# Designing a minibinder against a BrnT family toxin

The target was a BrnT family toxin from Candidatus Blackburnbacteria.

Target sequence: MPKPVDLSTIEGFDWDEANTIHIAKHNVDPKEAEEVFFDPRYKTIDDPKHSKTEERFVVYGKTGTERLLTVVFTVRSRKFRVVSARDMNREERRLYGKET

Starting binder: MAKKKKKEEEEEERPDEVIEQQAEQLPPEMREEFREMIERYDEQLEERGMSRLQRRRMLVLAGLEVVLRYMQRKRREQQ

The two are predicted to dock like this:
């Protein structure tokens, strides 16, 4: 019997050499990127303009060392796959600090 | 009449702030089901021997997936 929502489906993050090296270009390592998802003030949006074949999501959040990151990710095969992670620009910091 | 800082209005339990924020992104009729699913998953993870910290990480990720899927479904229904 199928369930409409199964909260056990997410198994974690999908890291390999390709995305690890990609974010290293912005001096971000996988653990920093992951910390953003646990910031109690993170903000997220979907971003349909970047892909016609697969939706991407953006999370804006703060790491444990107070670094402010923009993390772009997808959800595939029950894992979050980080596609990009870098420091927020000025507009993104404004959005992150905006009261909601 | 000035009842400031009453403990009795809320228990001193501290629900996870991230999961509370996730619940607020869902419509009111889904929030009870969301909380029940989170509690059931937590119990399952505890039975599997995960520590409290490990369980919290899994719950936050699961909750985020629920919110993301709801946002996608809502978008499709508006098309």
């Amino acid at each position: 019997m199928p369930k409409p929502v199964d909260l056990s489906t997410i198994e974690g993050f999908d890291w390999d050499e390709a995305n690890t090296i990609h974010i290293a270009k912005h001096n971000v390592d996988p653990k920093e990127a992951e910390e953003v998802f646990f910031d109690p003030r993170y903000k997220t949006i979907d971003d349909p303009k970047h892909s016609k074949t697969e939706e991407r999501f953006v999370v804006y959040g703060k790491t444990g060392t107070e670094r402010l990151l923009t993390v772009v990710f997808t959800v595939r095969s029950r894992k979050f796959r980080v596609v990009s992670a870098r420091d927020m620009n000025r507009e993104e910091r404004r959005l992150y600090g905006k009261e909601t | 009449m000035a009842k400031k800082k009453k403990k009795e209005e809320e228990e001193e339990e501290r629900p996870d702030e991230v999961i509370e924020q996730q619940a607020e992104q869902l419509p009111p009729e889904m929030r009870e089901e969301f909380r029940e699913m989170i509690e059931r998953y937590d119990e399952q993870l505890e039975e599997r021997g995960m520590s409290r910290l490990q369980r919290r990480r899994m719950l936050v990720l699961a909750g985020l997936e629920v919110v993301l899927r709801y946002m996608q479904r809502k978008r499709r229904e508006q098309q």

Nothing was measured in a lab: the structures were computed, and each effect was judged from the predicted interface.

## The target's N-terminal loop and the surface around F38

The first round changed Y to K at position 41, in the binder's second helix, where the tyrosine lay against target L7 and S8. What this did, basically, was boost predicted binding, and the variant became the parent, the design on which later mutations were made. The lysine hydrogen-bonded to the backbone of target S8, and binder E65 gained a bond to that serine too. A flexible donor may have suited this loop better than a ring.

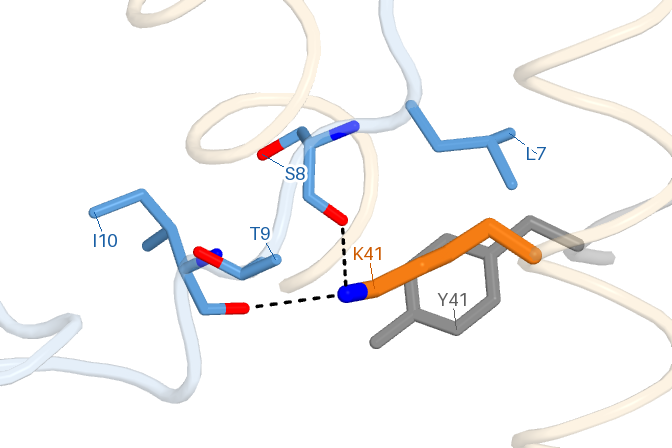
Y to K at position 41 beside target L7, S8, T9 and I10, with the old side chain gray, the new one orange and target residues blue. Dashes in these pictures mark polar contacts in a single prediction; the text goes by what most predictions agree on, which may be fewer bonds.

Round two combined R to N at 40, R to M at 57, M to L at 58 and R to Y at 69. R40 had no lasting contact, R57 and M58 rested on target F38 and E11 respectively, and R69 paired with target E55. In the prediction, this looked like a worse binder than the parent. M57 and L58 kept the same partners, but Y69 only grazed target P2, so the lost salt bridge was one plausible cost.

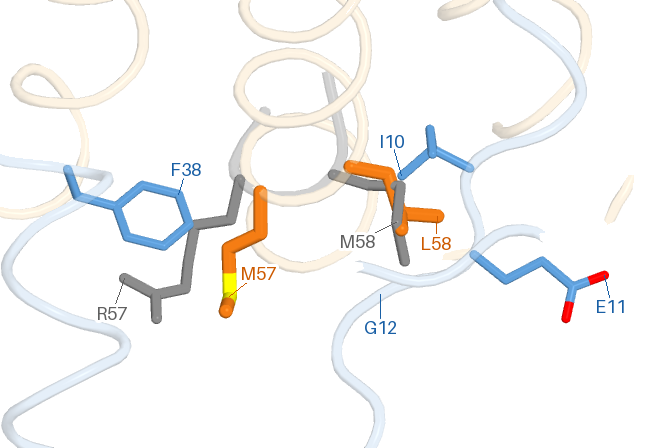
M to L at 58 and R to M at 57, near target E11 and F38.

Round three changed E to I at 29, K to Q at 41 and L to I at 61. E29 had brushed target P2, K41 bonded to the S8 backbone, and L61, on the third helix, sat among target I10, G12, F13, F38 and F80. The predicted outcome was a large loss of affinity. The binder shifted, I29 and Q41 held nothing steadily, and I61 lost target I10 and F38. Isoleucine's early branch may have fitted poorly, though the mutations were not separated.

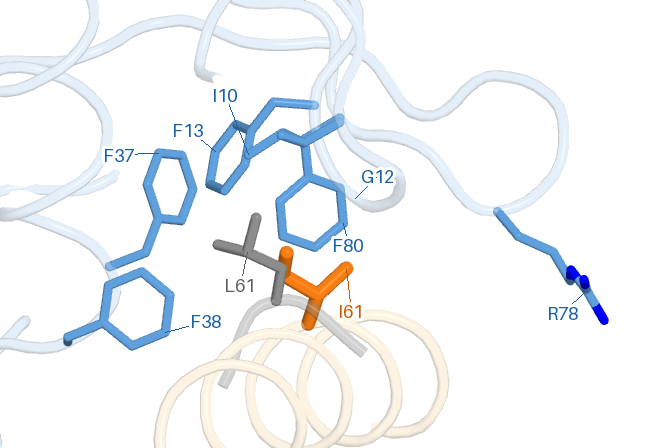
L to I at 61, among target I10, G12, F13, F38 and F80.

Round four made just L to W at 61, in that same hydrophobic pocket. This was expected to make binding much weaker. Tryptophan kept leucine's partners and added target E11, but binder L64 lost target Y42 and F73. The bulky ring probably disturbed the seating of the helix.

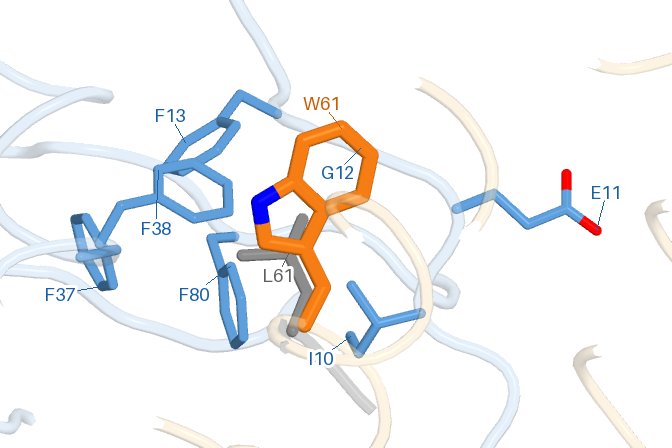
L to W at 61, with target I10, E11, F13, F38 and F80.

Round five took R to Y at 14, V to A at 60 and E to G at 65. R14 had touched target F38 and P40, V60 touched F38, and E65 lay on target I10 while bonding to S8 and the T9 backbone. The modelled association seemed to deteriorate. A60 still reached F38, but Y14 had no stable partner and G65 only skimmed I10 and F80. Any of these losses could have mattered.

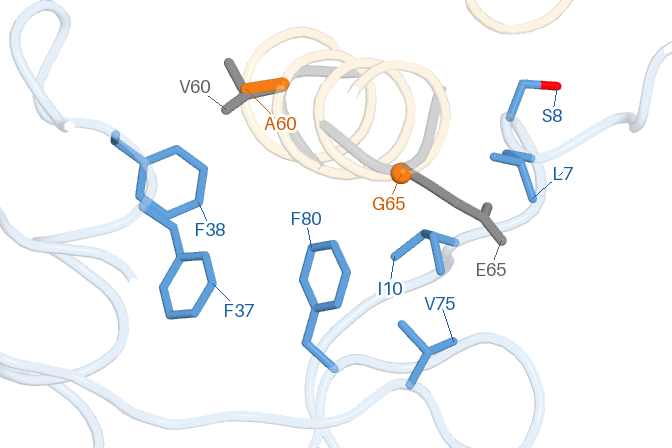
E to G at 65 and V to A at 60, near target S8, I10, F38 and F80.

## The acidic patch, the target's strands and the flanking contacts

Round six changed Q to F at 22, R to M at 69, M to I at 71 and R to V at 75. Q22 had hydrogen-bonded to target Y42, M71 leaned on I45, and R69 and R75 formed salt bridges with target E55 and D46. Together, the mutations sharply reduced predicted binding. No reliable placement of the binder emerged, perhaps because so many polar partners had been made hydrophobic.

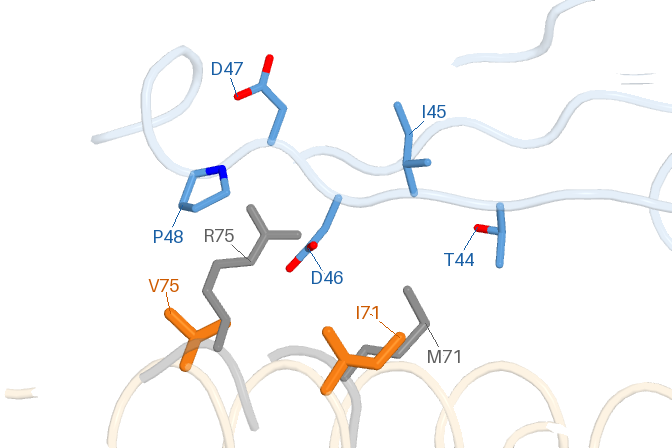
R to V at 75 and M to I at 71, laid onto the parent's pose near target I45, D46 and P48.

Round seven tried E to D at 29, where the glutamate only grazed target P2. The modelled variant looked like neither a better nor a worse binder, and the parent stayed. D29 made no persistent contact and a few interactions with the target's N-terminal loop faded, suggesting that little depended on this position.

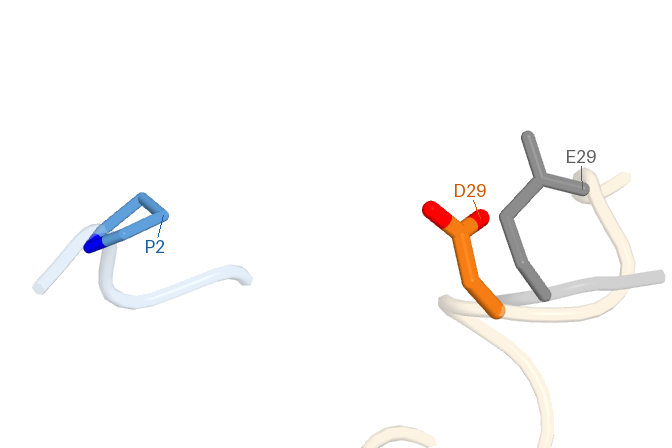
E to D at 29, near target P2.

Round eight changed only R to Y at 75, replacing the partner of target D46. The prediction was a steep fall in affinity. Tyrosine settled on target P48 instead, and binder Q72 lost its hydrogen bond to E55. A neutral ring apparently could not stand in for a positive charge beside this acidic loop.

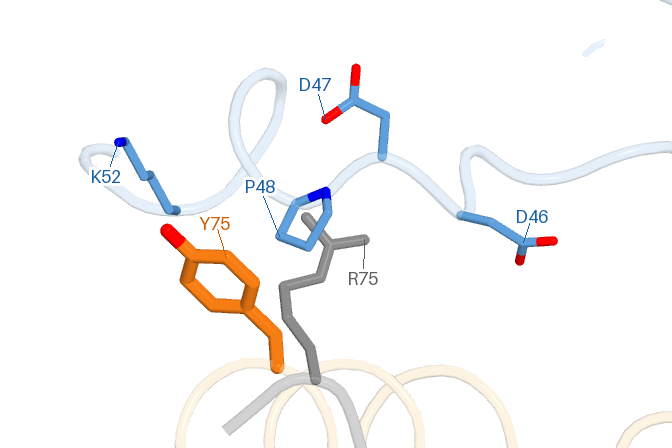
R to Y at 75, beside target D46, D47 and P48.

Round nine brought R to Q at 14, L to F at 68, Q to E at 72 and R to I at 75. R14 had rested on target F38 and P40, L68 on the strand residues F57 and F73, Q72 on F57 and E55, and R75 on D46. Adding these was predicted to weaken binding greatly. F68 gained target T44, but Q14 lost contact, E72 kept only F57, and I75 moved to P48. Removing a positive charge and adding a negative one near target D46 and E55 probably hurt.

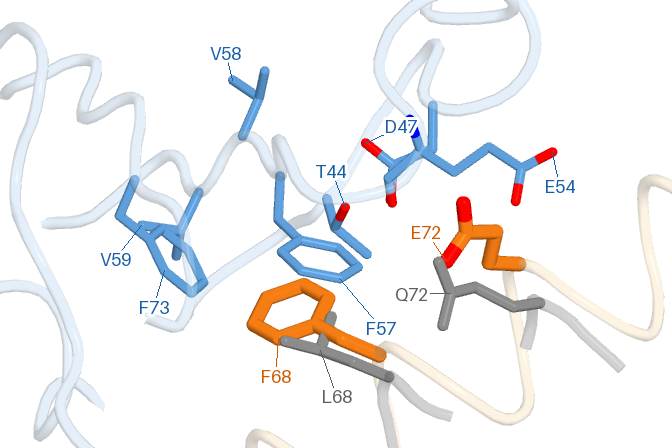
L to F at 68 and Q to E at 72, near target T44, F57 and F73.

Round ten tested L to N at 61, where the leucine nestled against target I10, G12, F13, F38 and F80. The computed association deteriorated severely, and no dependable binding position was found. Asparagine is close to leucine in size, so burying a polar amide among hydrophobic groups was the likely problem.

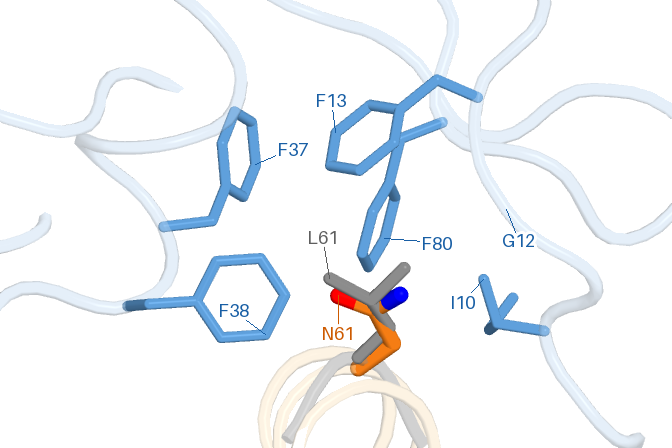
L to N at 61, with target I10, F13, F38 and F80.

Round eleven joined E to G at 65, M to L at 71 and Q to R at 72. E65 had held target S8, T9 and I10, M71 touched I45, and Q72 lay on F57 while bonding to E55. The set strengthened predicted binding and became the parent. In a shifted pose, R72 formed a salt bridge with target E55, bonded to the V5 backbone and lay against P4 and L7. Binder L68 and R69 also reached L7, while G65 and L71 made only glancing contacts. The arginine was an attractive explanation but was never tested alone, and G65 had also appeared in round five's loss.

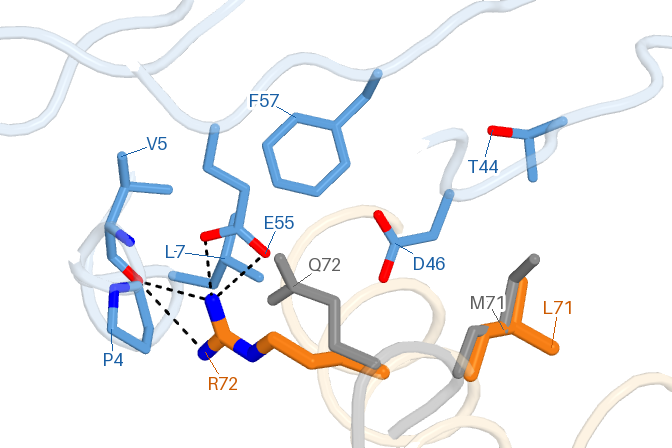
Q to R at 72 and M to L at 71, near target P4, V5, L7, T44 and E55.

## The target's F38 to Y42 stretch and the neighbouring third-helix contacts

Round twelve changed Q to H at 21, a first-helix position that just brushed target P40. In the model, the variant looked about as good a binder as the parent, which was retained. Histidine lay against target P40 and Y42 and bonded to the Y42 backbone. These added contacts did not explain the flat result.

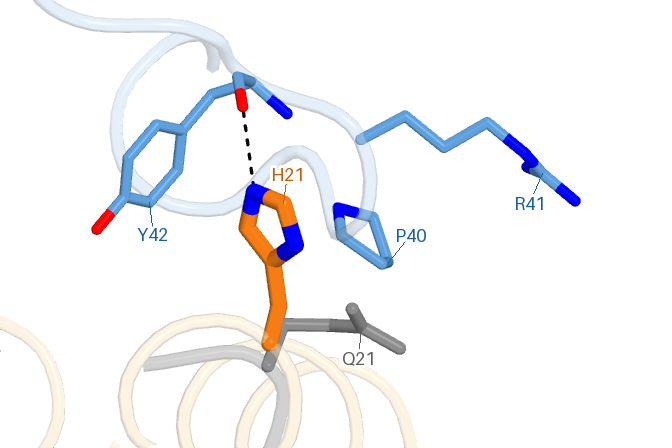
Q to H at 21, beside target P40, R41 and Y42.

Round thirteen made V to T at 18, where valine fitted against target F38, P40 and Y42. The predicted result was lower affinity. Threonine kept P40 and Y42 but traded packing on F38 for a hydrogen bond to its backbone. Since the two side chains have similar shapes, the site seemed to prefer a methyl to a hydroxyl.

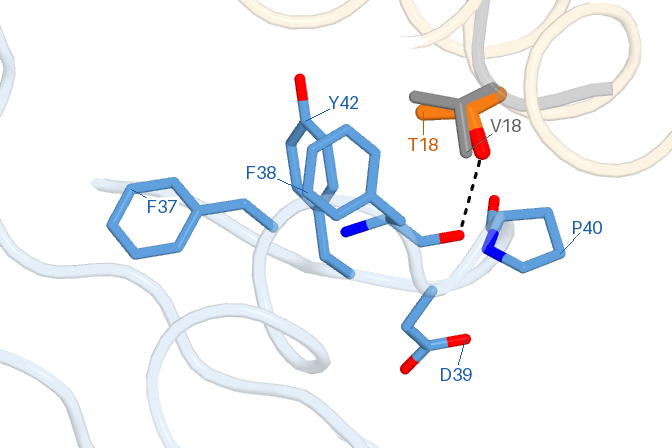
V to T at 18, against target F38, P40 and Y42.

Round fourteen combined Q to V at 21, R to W at 57 and R to E at 69. The old residues had, respectively, skimmed target P40, rested on F38 and lain against L7. These mutations were expected to make binding far weaker. V21 met target R41 and W57 stayed on F38, but E69 had no steady partner, and binder R72 let go of target P4 and V5. The charge reversal may have unsettled the grip on that loop.

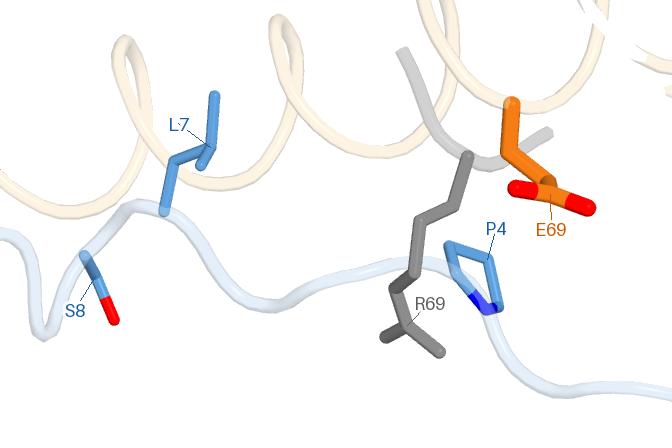
R to E at 69, near target P4, L7 and S8.

Round fifteen changed binder E to N at 11, R to K at 14 and R to L at 57. Binder E11 had no regular contact, R14 touched target P40 and R57 touched F38. The predicted association seemed to worsen greatly. N11 stayed free, K14 grazed F38 and P40, and L57 kept F38. Such small contact changes did not account for the drop.

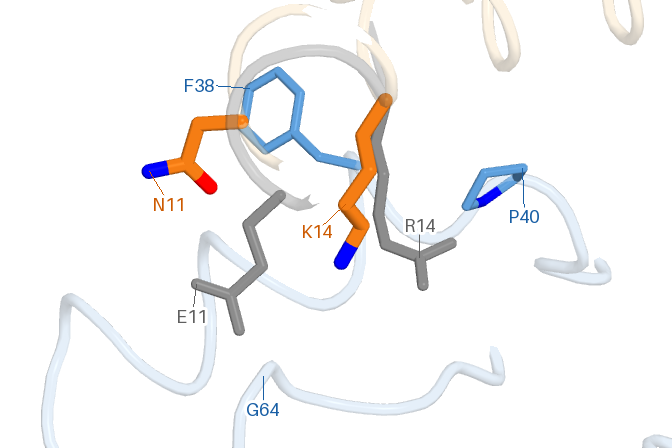
R to K at 14 and E to N at 11, near target F38 and P40.

## The hydrophobic face and its rim

Round sixteen took E to D at 17, L to N at 64, L to R at 68 and R to D at 76. E17 had touched target P40 and R76 touched P4, while L64 covered target F37, Y42 and F80, and L68 covered L7, F57 and F73. Their combined effect was to cut predicted binding drastically. The complex could not be modelled with confidence, most plausibly because polar groups had replaced leucines on an aromatic surface.

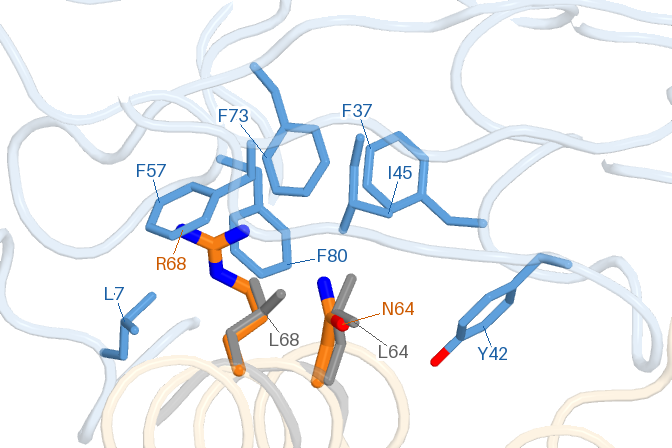
L to R at 68 and L to N at 64, laid onto the parent's pose near target F37, Y42, F57, F73 and F80.

Round seventeen combined Q to H at 21, Q to N at 22, M to R at 58 and V to A at 66. Q21 had grazed target P40, Q22 bonded to Y42, M58 touched target E11, and V66 had no lasting contact. The modelled variant looked like a better binder and became the parent. H21 lay along target P40, R41 and Y42, bonding to the P40 and Y42 backbones, while N22 both bonded to and packed against Y42. R58 stayed on the acidic E11, and A66 remained free. Because H21 alone had changed little, the gain presumably involved at least one of its companions.

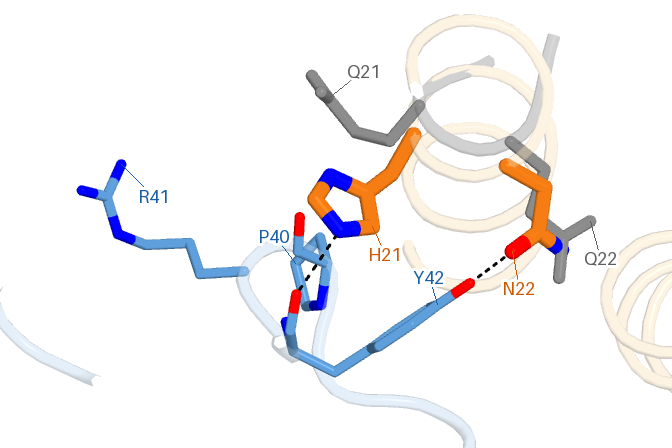
Q to H at 21 and Q to N at 22, along target P40, R41 and Y42.

Round eighteen changed R to L at 57, R to T at 58 and L to K at 61. The arginines had touched target F38 and E11, and L61 filled the pocket by F13. The forecast was a loss of affinity, and the parent stayed. The binder moved, with L57 keeping F38, T58 losing E11, and K61 retaining I10, F38 and F80 but not G12 or F13. A charged tip probably suited the pocket poorly, though it was not tested alone.

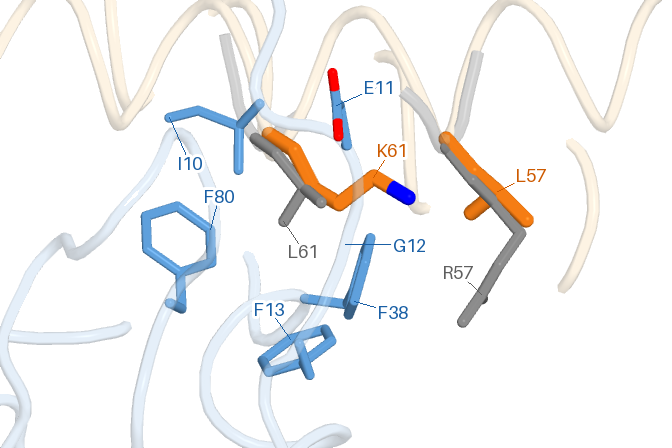
L to K at 61 and R to L at 57, near target I10, F13, F38 and F80.

Round nineteen tried L to E at 68, where leucine spanned target L7, F57 and F73. This was predicted to make binding weaker, so it was not kept. The pose shifted, and glutamate touched target F57 and V75 but lost L7 and F73. Placing a carboxylate on this nonpolar patch was the likely penalty.

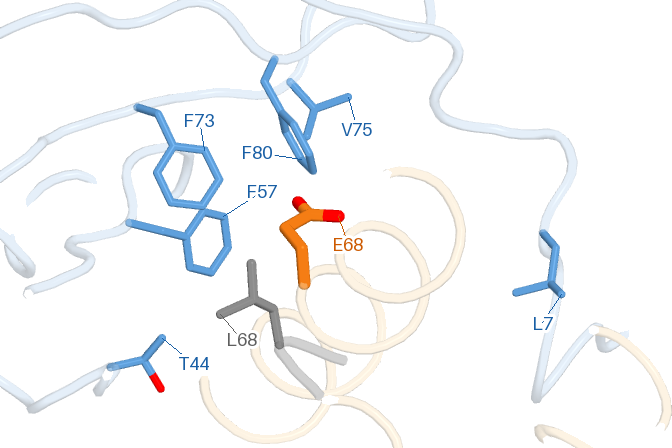
L to E at 68, near target L7, F57, F73 and V75.

## What this target wants from a binder

The best design came from round seventeen and carried the mutations of rounds one, eleven and seventeen. It was predicted to bind far better than the start, with a confidently modelled interface.

Final binder: MAKKKKKEEEEEERPDEVIEHNAEQLPPEMREEFREMIERKDEQLEERGMSRLQRRRRLVLAGLGAVLRYLRRKRREQQ

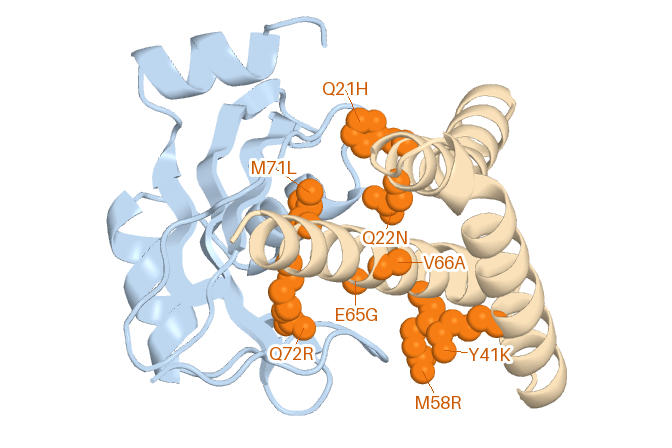
The final complex, with the target pale blue, the binder pale orange and side chains that differ from the start as orange spheres.

The predictions favored a hydrophobic stripe of binder L61, L64 and L68 over target F13, F37, F38, F57, F73 and F80, with V18 against F38, P40 and Y42. Position 61 appeared to need leucine's size as well as its nonpolar character, since both tryptophan and asparagine fared very badly.

At the stripe's end they favored positive charge, with binder R72, K74 and R75 facing target E55 and D46, and R69 against L7. Of these, only R75 was replaced on its own. Around the rim, they favored hydrogen-bonding side chains: K41, which had reached the target's S8 backbone when introduced, and H21 and N22 at Y42, as part of a combination.

The things to avoid were polar or charged groups in the stripe, a hydroxyl at 18, extra bulk at 61 and loss of the charge at 75. Every variant that replaced binder R14, R57 or R69 also fared worse, although always alongside other mutations.